The target is a DUF4265 domain-containing protein.

Target sequence: MTDYRQHPSVVAHWHDGAFQPLPEALDAPDTIWFALPPEPDTEQMWEGLRGRVEADGTATVLAVPAFLYDINFGDRVNVMRSAEDAVVATGLDHDASNFTFRIMLKTDDPDAWQPLATELAQLGCILDVMSPRFFAVSCNEALSQVVADKLFTLQNNDELHYETGRTKLPEPKQA

Starting minibinder sequence: MIDFDELIEKILEDIKEYNGDYSEEEVERLRKLLRILLRRMEENPARNGEDGRGYRIENEDKEL

This is the structural model for those sequences.
């Protein structure tokens, strides 16, 4: 299995005037492996997300994806164990209706991420900071438009590139 | 004006400084992923959808 690792940071939120590890993600015991979309002339790549295999045999995603589409923090996924005993996602079980935004800042200033990251966290986003120039945020559906509007404005001002982790909106549960 | 390779290398430098040691193989896989992601961000901003949240509306607008 391709060994792209979960980020060393733990998902953080704004609490008591500072970024702090998110308690429900802090001790996530499992890595859930997701196959990334295929690229021409490239071997299959994988993203490992921190999570927890649940008693019913599904797994809960407890990280914010940096590369994967249509899987978001809090989602429940079906899993299987590979021949190497890795937990491999096989499909979405339940969409938690969260949104992912990946951000690349266009700056030489190593501290420029902090005002934006702080503002997003104070709005209620959780963050997975891979670097000062590259981080991912997750938010619930109610905040998603406010967050998207902010990022769109900054992108139009040529301050950053951003990408949503969704190719489609959350759907209601079907009967 | 945008030098994609320079931005990616700065991100990799930050990641190594922020998160400790990565093997050369891990760095190369991460470089490839970042290059793919940045190219997608640059080449198809409509991928974020009409409202910026995550659905492609190019074909849906045509039908509506």
């Amino acid at each position: 299995m391709t060994d792209y690792r979960q980020h060393p940071s733990v998902v953080a939120h704004w609490h008591d005037g500072a970024f702090q590890p998110l308690p429900e993600a802090l001790d996530a015991p499992d890595t859930i492996w997701f196959a990334l979309p295929p690229e021409p002339d490239t071997e299959q790549m994988w993203e490992g997300l921190r999570g927890r295999v649940e008693a019913d045999g599904t797994a809960t995603v407890l990280a914010v994806p940096a590369f994967l589409y249509d899987i978001n923090f809090g989602d429940r996924v079906n899993v299987m164990r590979s021949a190497e005993d890795a937990v491999v996602a096989t499909g979405l079980d339940h969409d938690a209706s969260n949104f992912t935004f990946r951000i690349m800042l266009k700056t030489d200033d190593p501290d420029a991420w902090q005002p934006l990251a702080t503002e997003l966290a104070q709005l209620g986003c959780i963050l997975d900071v891979m670097s000062p120039r590259f981080f991912a945020v997750s938010c619930n559906e109610a905040l998603s438009q406010v967050v998207a509007d902010k990022l769109f404005t900054l992108q139009n001002n040529d301050e950053l590139h951003y990408e949503t982790g969704r190719t489609k909106l959350p759907e209601p549960k079907q009967a | 004006m945008i030098d994609f390779d320079e931005l990616i290398e700065k991100i990799l430098e930050d990641i190594k400084e922020y998160n400790g040691d990565y093997s050369e193989e891990e760095v190369e896989r991460l470089r490839k992923l970042l290059r793919i992601l940045l190219r997608r961000m640059e080449e198809n901003p409509a991928r974020n959808g009409e409202d910026g949240r995550g659905y492609r509306i190019e074909n849906e607008d045509k039908e509506l």

All structures here are computer models of binder and target, and the binding outcomes are predictions drawn from them, not measurements.

## Trial 1: K10E

Once K10E is made, the binder is predicted to grip the target about as tightly as the current lead, the starting design. In binder helix 1, K10 sits against the like-charged target R133, whereas E10 forms a salt bridge with it. However, binder D14 loses its own bridge to R133 and binder I11 stops packing there, so the changes may cancel. The substitution is not kept.

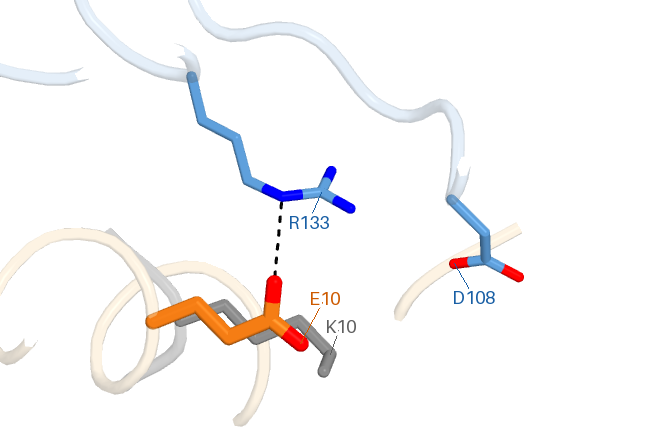
K10E near target D108 and R133, with the old side chain gray, the new one orange and target residues blue. Throughout, dashed lines are the polar contacts of just the one model drawn; the text counts only contacts that most of the models share.

## Trial 2: I11L+E26K

With I11L+E26K, the binder is expected to bind less tightly. In helix 1, I11 rests on target M104, R133 and F134, but L11 misses F134. Position 26 in helix 2 only grazes the target with either charge. Poorer hydrophobic fit is a plausible cause, though neither substitution is tested alone. Both are dropped.

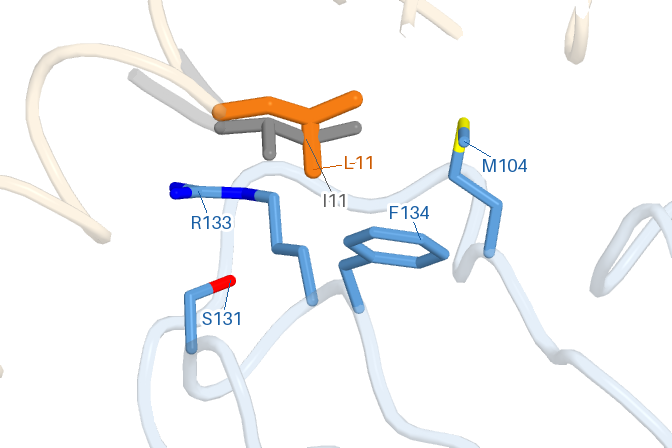
I11L with target M104, S131, R133 and F134.

## Trial 3: D14N+R47Y

D14N+R47Y is annotated as affinity-reducing in the prediction. Neutral N14 in helix 1 trades the salt bridge with target R133 for a hydrogen bond. Position 47 in helix 2 stays peripheral, but the following binder loop loses backbone hydrogen bonds to target Q145 and Y162. Either loss could matter, and the current lead stands.

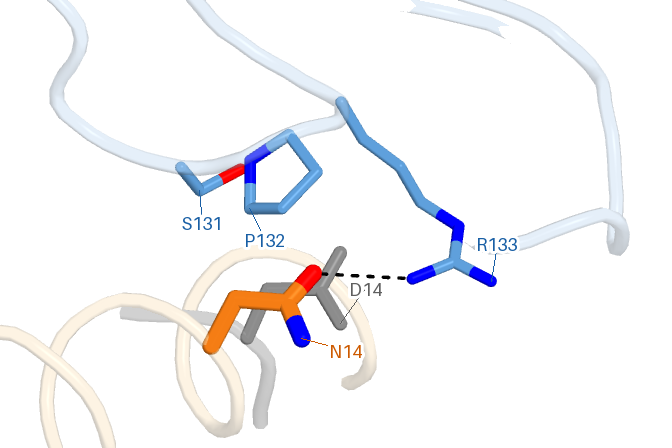
D14N with target S131, P132 and R133.

## Trial 4: K16V+G54N

The computed verdict on K16V+G54N is unchanged binding. Position 16 in helix 1 has no lasting target contact before or after. In the binder's C-terminal loop, N54 lies against target R166, T167 and L169, which glycine only brushes. This extra contact appears to add little, and the pair is not kept.

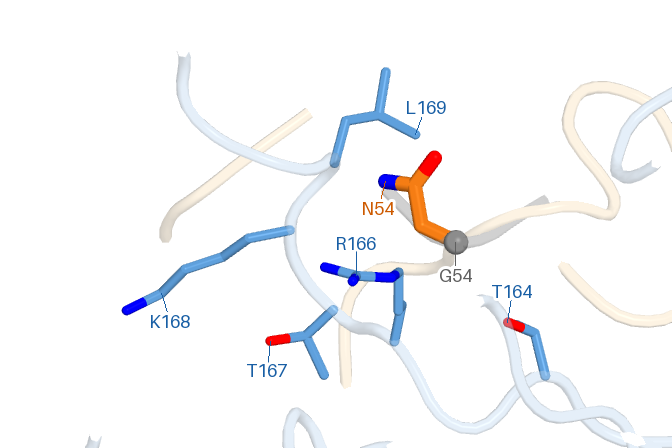
G54N beside target T164, R166, T167, K168 and L169.

## Trial 5: N19I+L34F

Once N19I+L34F is made, the modelled grip is about as tight as the current lead's. In helix 1, I19 gives up the contact of N19 with target P8. In helix 2, the larger F34 keeps leucine's contacts with target F67 and F134 and also reaches M104. The hydrophobic patch seems to have room for a ring, but the pair is not adopted.

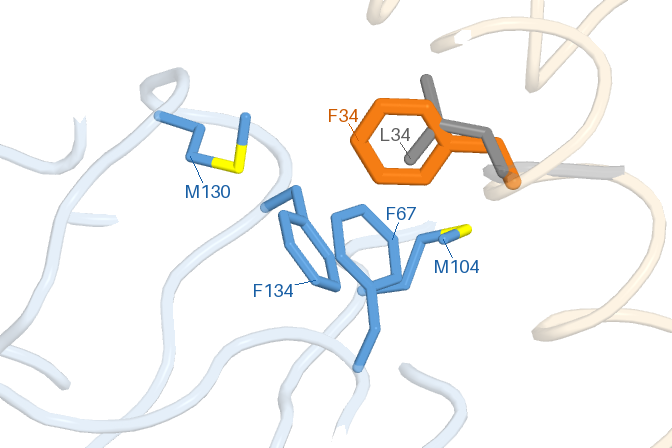
L34F among target F67, M104, M130 and F134.

## Trial 6: L34Q+R56T

With L34Q+R56T, the binder is expected to bind more weakly. Q34 still meets target F67 and F134, but puts a polar amide against rings that probably prefer leucine or phenylalanine. In the binder loop, T56 loses only a glancing contact with target T167. Position 34 is the likelier cause, and both substitutions are discarded.

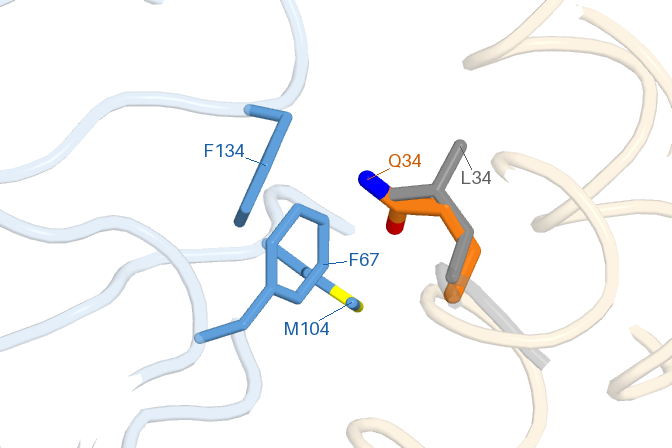
L34Q with target F67, M104 and F134.

## Trial 7: I11F+N48M

The predicted annotation for I11F+N48M is affinity-reducing. The complex cannot be modelled with confidence, so the new contacts are unknown. Phenylalanine may crowd the space I11 fills against target M104, R133 and F134. In the binder loop, methionine cannot reproduce the side-chain hydrogen bonds from N48 to the backbone of target Y162 and T164. Neither is kept.

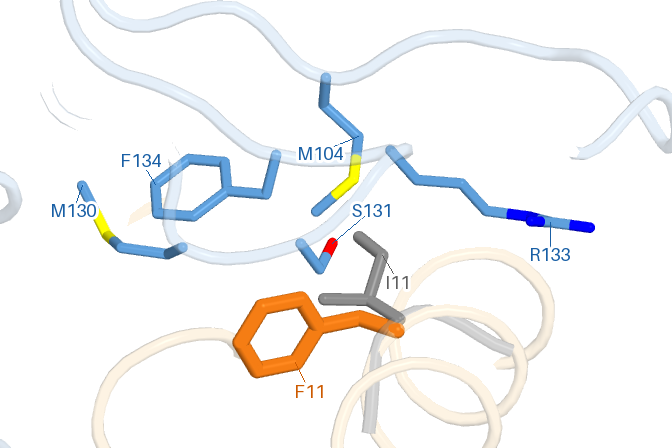
I11F near target M104, M130, S131, R133 and F134.

## Trial 8: E42P

The verdict on E42P is reduced predicted binding. P42 makes closer contact with target H161 than the glutamate does, so the contacts do not explain the decline. Proline lacks a backbone NH and may distort binder helix 2 right beside the well-packed M41. The current lead keeps E42.

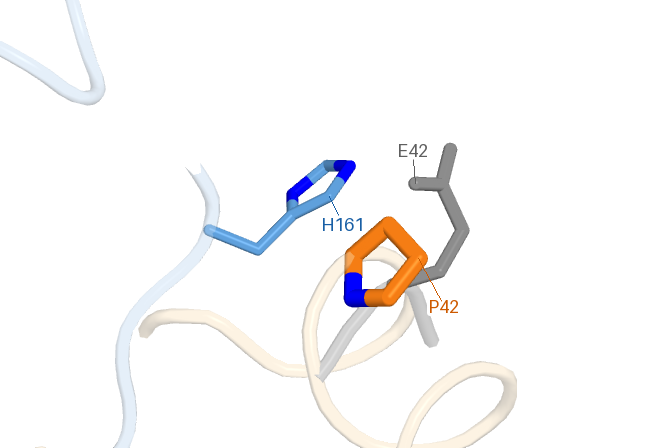
E42P beside target H161.

## Trial 9: I15W+R29H

Once I15W+R29H is made, the binder is predicted to hold the target about as firmly as the current lead. In helix 1, W15 extends isoleucine's contact with target M130 to P8, S131 and F134. In helix 2, H29 loses arginine's hydrogen bond to the target D3 backbone and settles on target Y4, which binder L30 and L33 leave. Gains and losses may balance, and the pair is set aside.

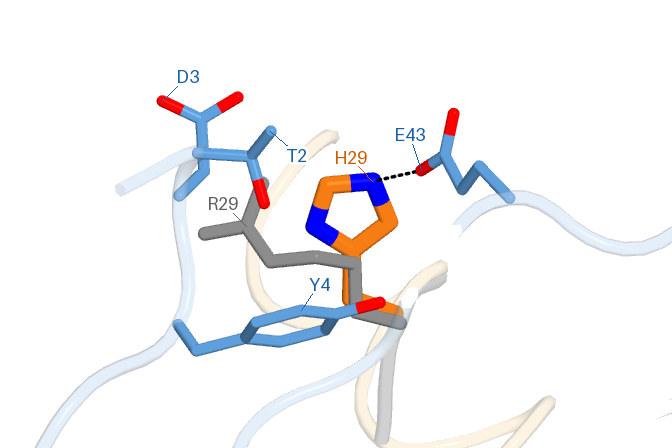
R29H near target T2, D3, Y4 and E43.

## Trial 10: R29N+L38Y

With R29N+L38Y, the binder is expected to bind just as tightly. The shorter N29 hardly reaches target D3. Further along helix 2, Y38 preserves leucine's packing on target M104 and H161 and adds a hydrogen bond to H161. The bond from binder R29 to D3 thus looks dispensable or readily offset. The current lead stays.

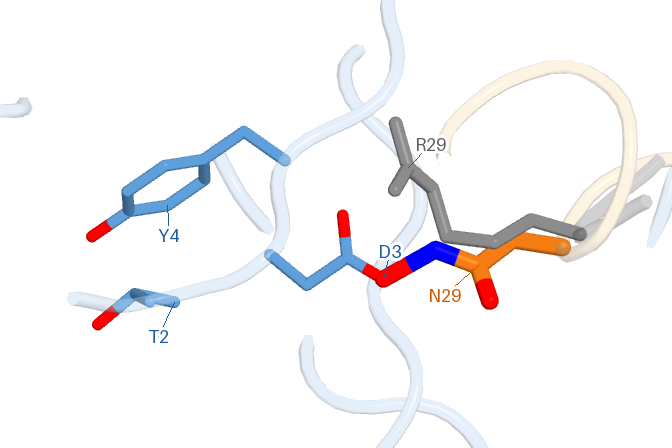
R29N near target T2, D3 and Y4.

## Trial 11: I11M+L37I

I11M+L37I is annotated as reducing computed affinity. M11 retains isoleucine's target partners. In helix 2, however, L37 nestles among target F67, R102, M104, F134 and E163, while I37 reaches only F67. Branching closer to the backbone probably keeps isoleucine from filling this pocket, although binder L30 and L33 also lose target Y4. The pair is dropped.

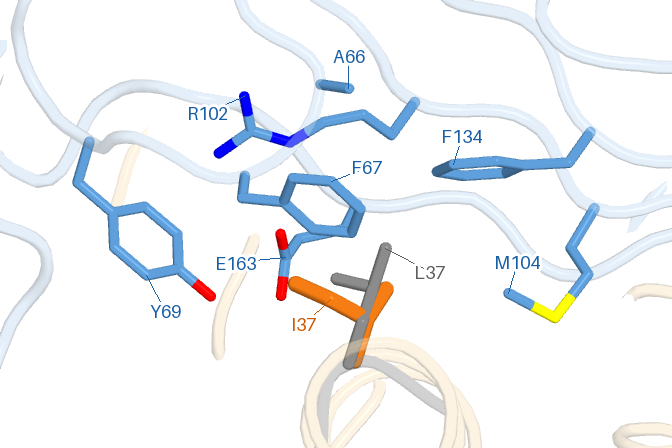
L37I among target A66, F67, Y69, R102, M104, F134 and E163.

## Trial 12: D14E+N44F

The modelled verdict on D14E+N44F is improved binding. E14 keeps the salt bridge with target R133 and adds hydrogen bonds to target S131 and the R133 backbone, presumably through its longer reach. Position 44 in helix 2 makes no stable contact as either residue, while binder R29 gains a salt bridge with target E43. The contacts point toward E14 without isolating it. Both substitutions enter the current lead.

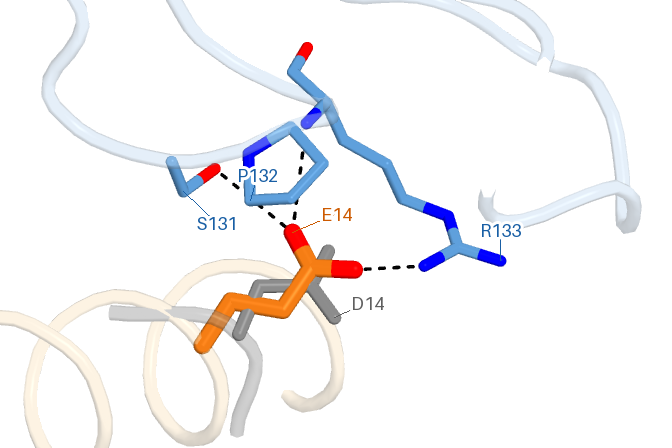
D14E with target S131, P132 and R133.

## Trial 13: Y18F

Once Y18F is made, the predicted grip roughly matches the current lead's. In helix 1, the ring stays on target P132 and now also touches S131. The tyrosine hydroxyl therefore seems to contribute little. Y18 is retained.

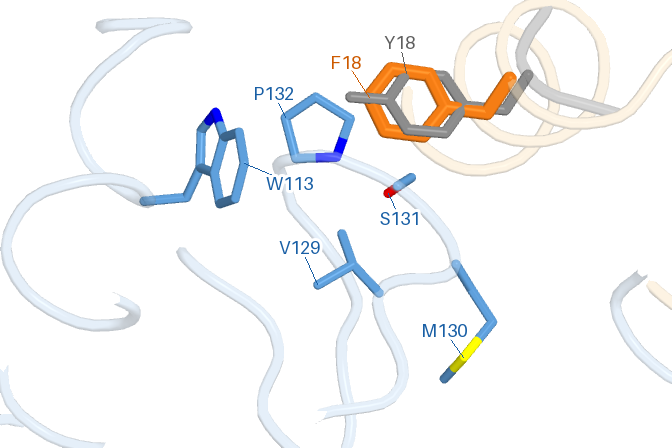
Y18F near target W113, V129, M130, S131 and P132.

## Trial 14: L33F+E63L

With L33F+E63L, the binder is expected to bind less tightly. In helix 2, F33 keeps target L36, M45 and F67 but loses Y4, and binder N48 loses its hold on target Y162. Position 63, in the binder's tail, stays clear of the target. The bulky ring may disturb how the helix sits. Neither substitution is carried forward.

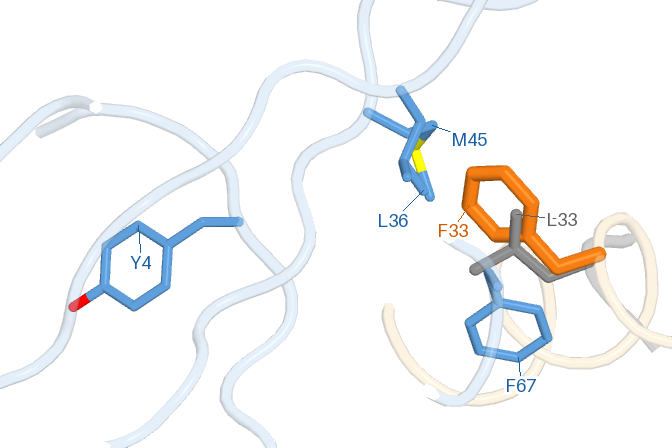
L33F with target Y4, L36, M45 and F67.

## Trial 15: L33Q+N48Q

The predicted annotation for L33Q+N48Q is affinity-enhancing. Like F33, Q33 keeps target L36, M45 and F67 and loses Y4, so that loss alone is unlikely to be decisive. Its slimmer, polar side chain also hydrogen-bonds to the target W46 backbone. Q48 gives up asparagine's bonds to the target Y162 and T164 backbone, only skimming F152 and Y162, while binder L7 gains packing on target M104 and R133. Q33 may be the useful change, but the pair joins the current lead together.

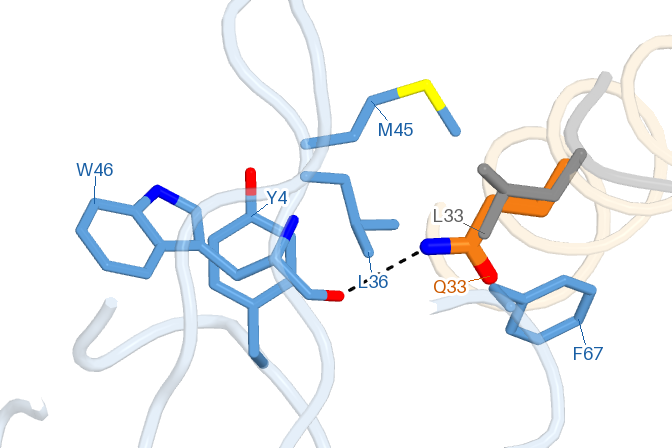
L33Q with target Y4, L36, M45, W46 and F67.

## Trial 16: R29D+G54Q

The computed verdict on R29D+G54Q is reduced binding. D29 loses arginine's contacts with target D3 and Y4, and Q54 loses glycine's light touch on target T164 and R166. Since histidine and asparagine are tolerated at 29 in earlier pairs, the problem may be a negative charge near the acidic target D3 and E43. Q54 could also contribute, and both are dropped.

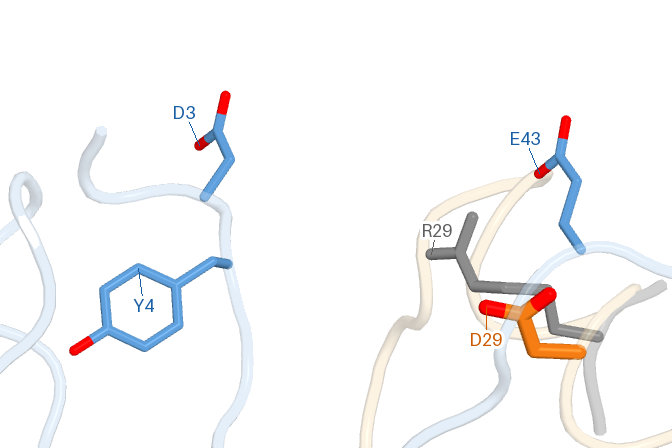
R29D near target D3, Y4 and E43.

## Trial 17: I2F+E26N

Once I2F+E26N is made, the binder is predicted to grip about as tightly as the current lead. Near the binder's N-terminus, F2 rests on target T107 and D108, which isoleucine merely grazes. N26 forfeits the salt bridge that E26 makes with target R5 in the current lead. The binder also shifts on the target, obscuring the individual effects. The pair is not kept.

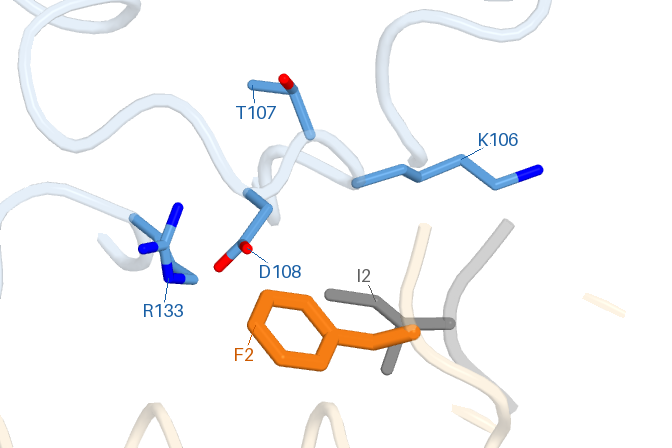
I2F near target K106, T107, D108 and R133.

## Trial 18: P45S

With P45S, the binder is expected to bind more tightly. Late in helix 2, proline scarcely meets target Q155, whereas serine hydrogen-bonds to it. Downstream, binder Q48 gains a hydrogen bond to target Y162, R53 a salt bridge with target D149, and G54 a backbone bond to target Q145. Removing proline may free the loop to settle. P45S enters the current lead.

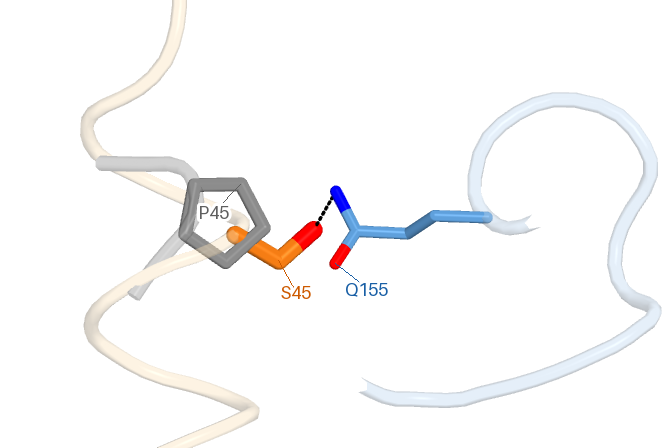
P45S beside target Q155.

## Final design and target preferences

The best design carries D14E+N44F+L33Q+N48Q+P45S. It is predicted to bind far better than the start, with a confidently modelled interface.

Final sequence: MIDFDELIEKILEEIKEYNGDYSEEEVERLRKQLRILLRRMEEFSARQGEDGRGYRIENEDKEL

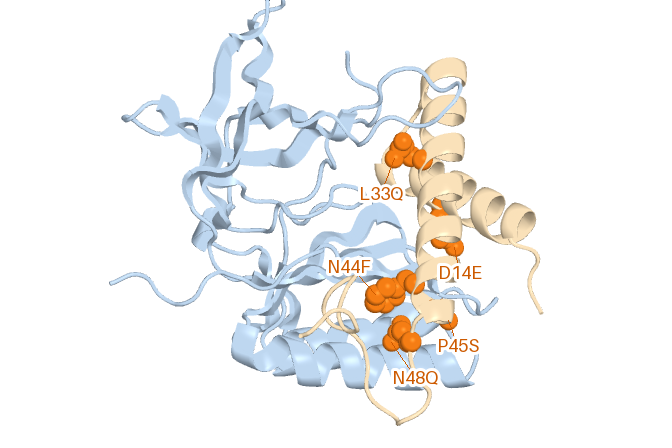
The final complex, with the target pale blue, the binder pale orange and side chains that differ from the start as orange spheres.

The predictions favor a hydrophobic core of binder I11, L34, L37, L38 and M41 over the target surface formed by F67, R102, M104, F134 and H161. Isoleucine at 11 and leucine at 37 look best kept, while 15, 34 and 38 accept aromatic rings without net gain.

Around this core, they favor polar side chains with suitable reach: glutamate at 14 for target S131 and R133, and serine at 45 for target Q155. Glutamine suits 33 when paired with Q48, although its bond to target W46 is absent from the final model. In that model, binder F44 lies along target Y162, E163 and T164, Q48 bonds to target Y162, and R40 and R53 form salt bridges with target E163 and D149, respectively.

The predictions disfavor proline at binder positions 42 and 45. Less certainly, because these substitutions come in pairs, they argue against losing the charge at 14, aspartate at 29, phenylalanine at 11 or 33, and a polar residue at 34.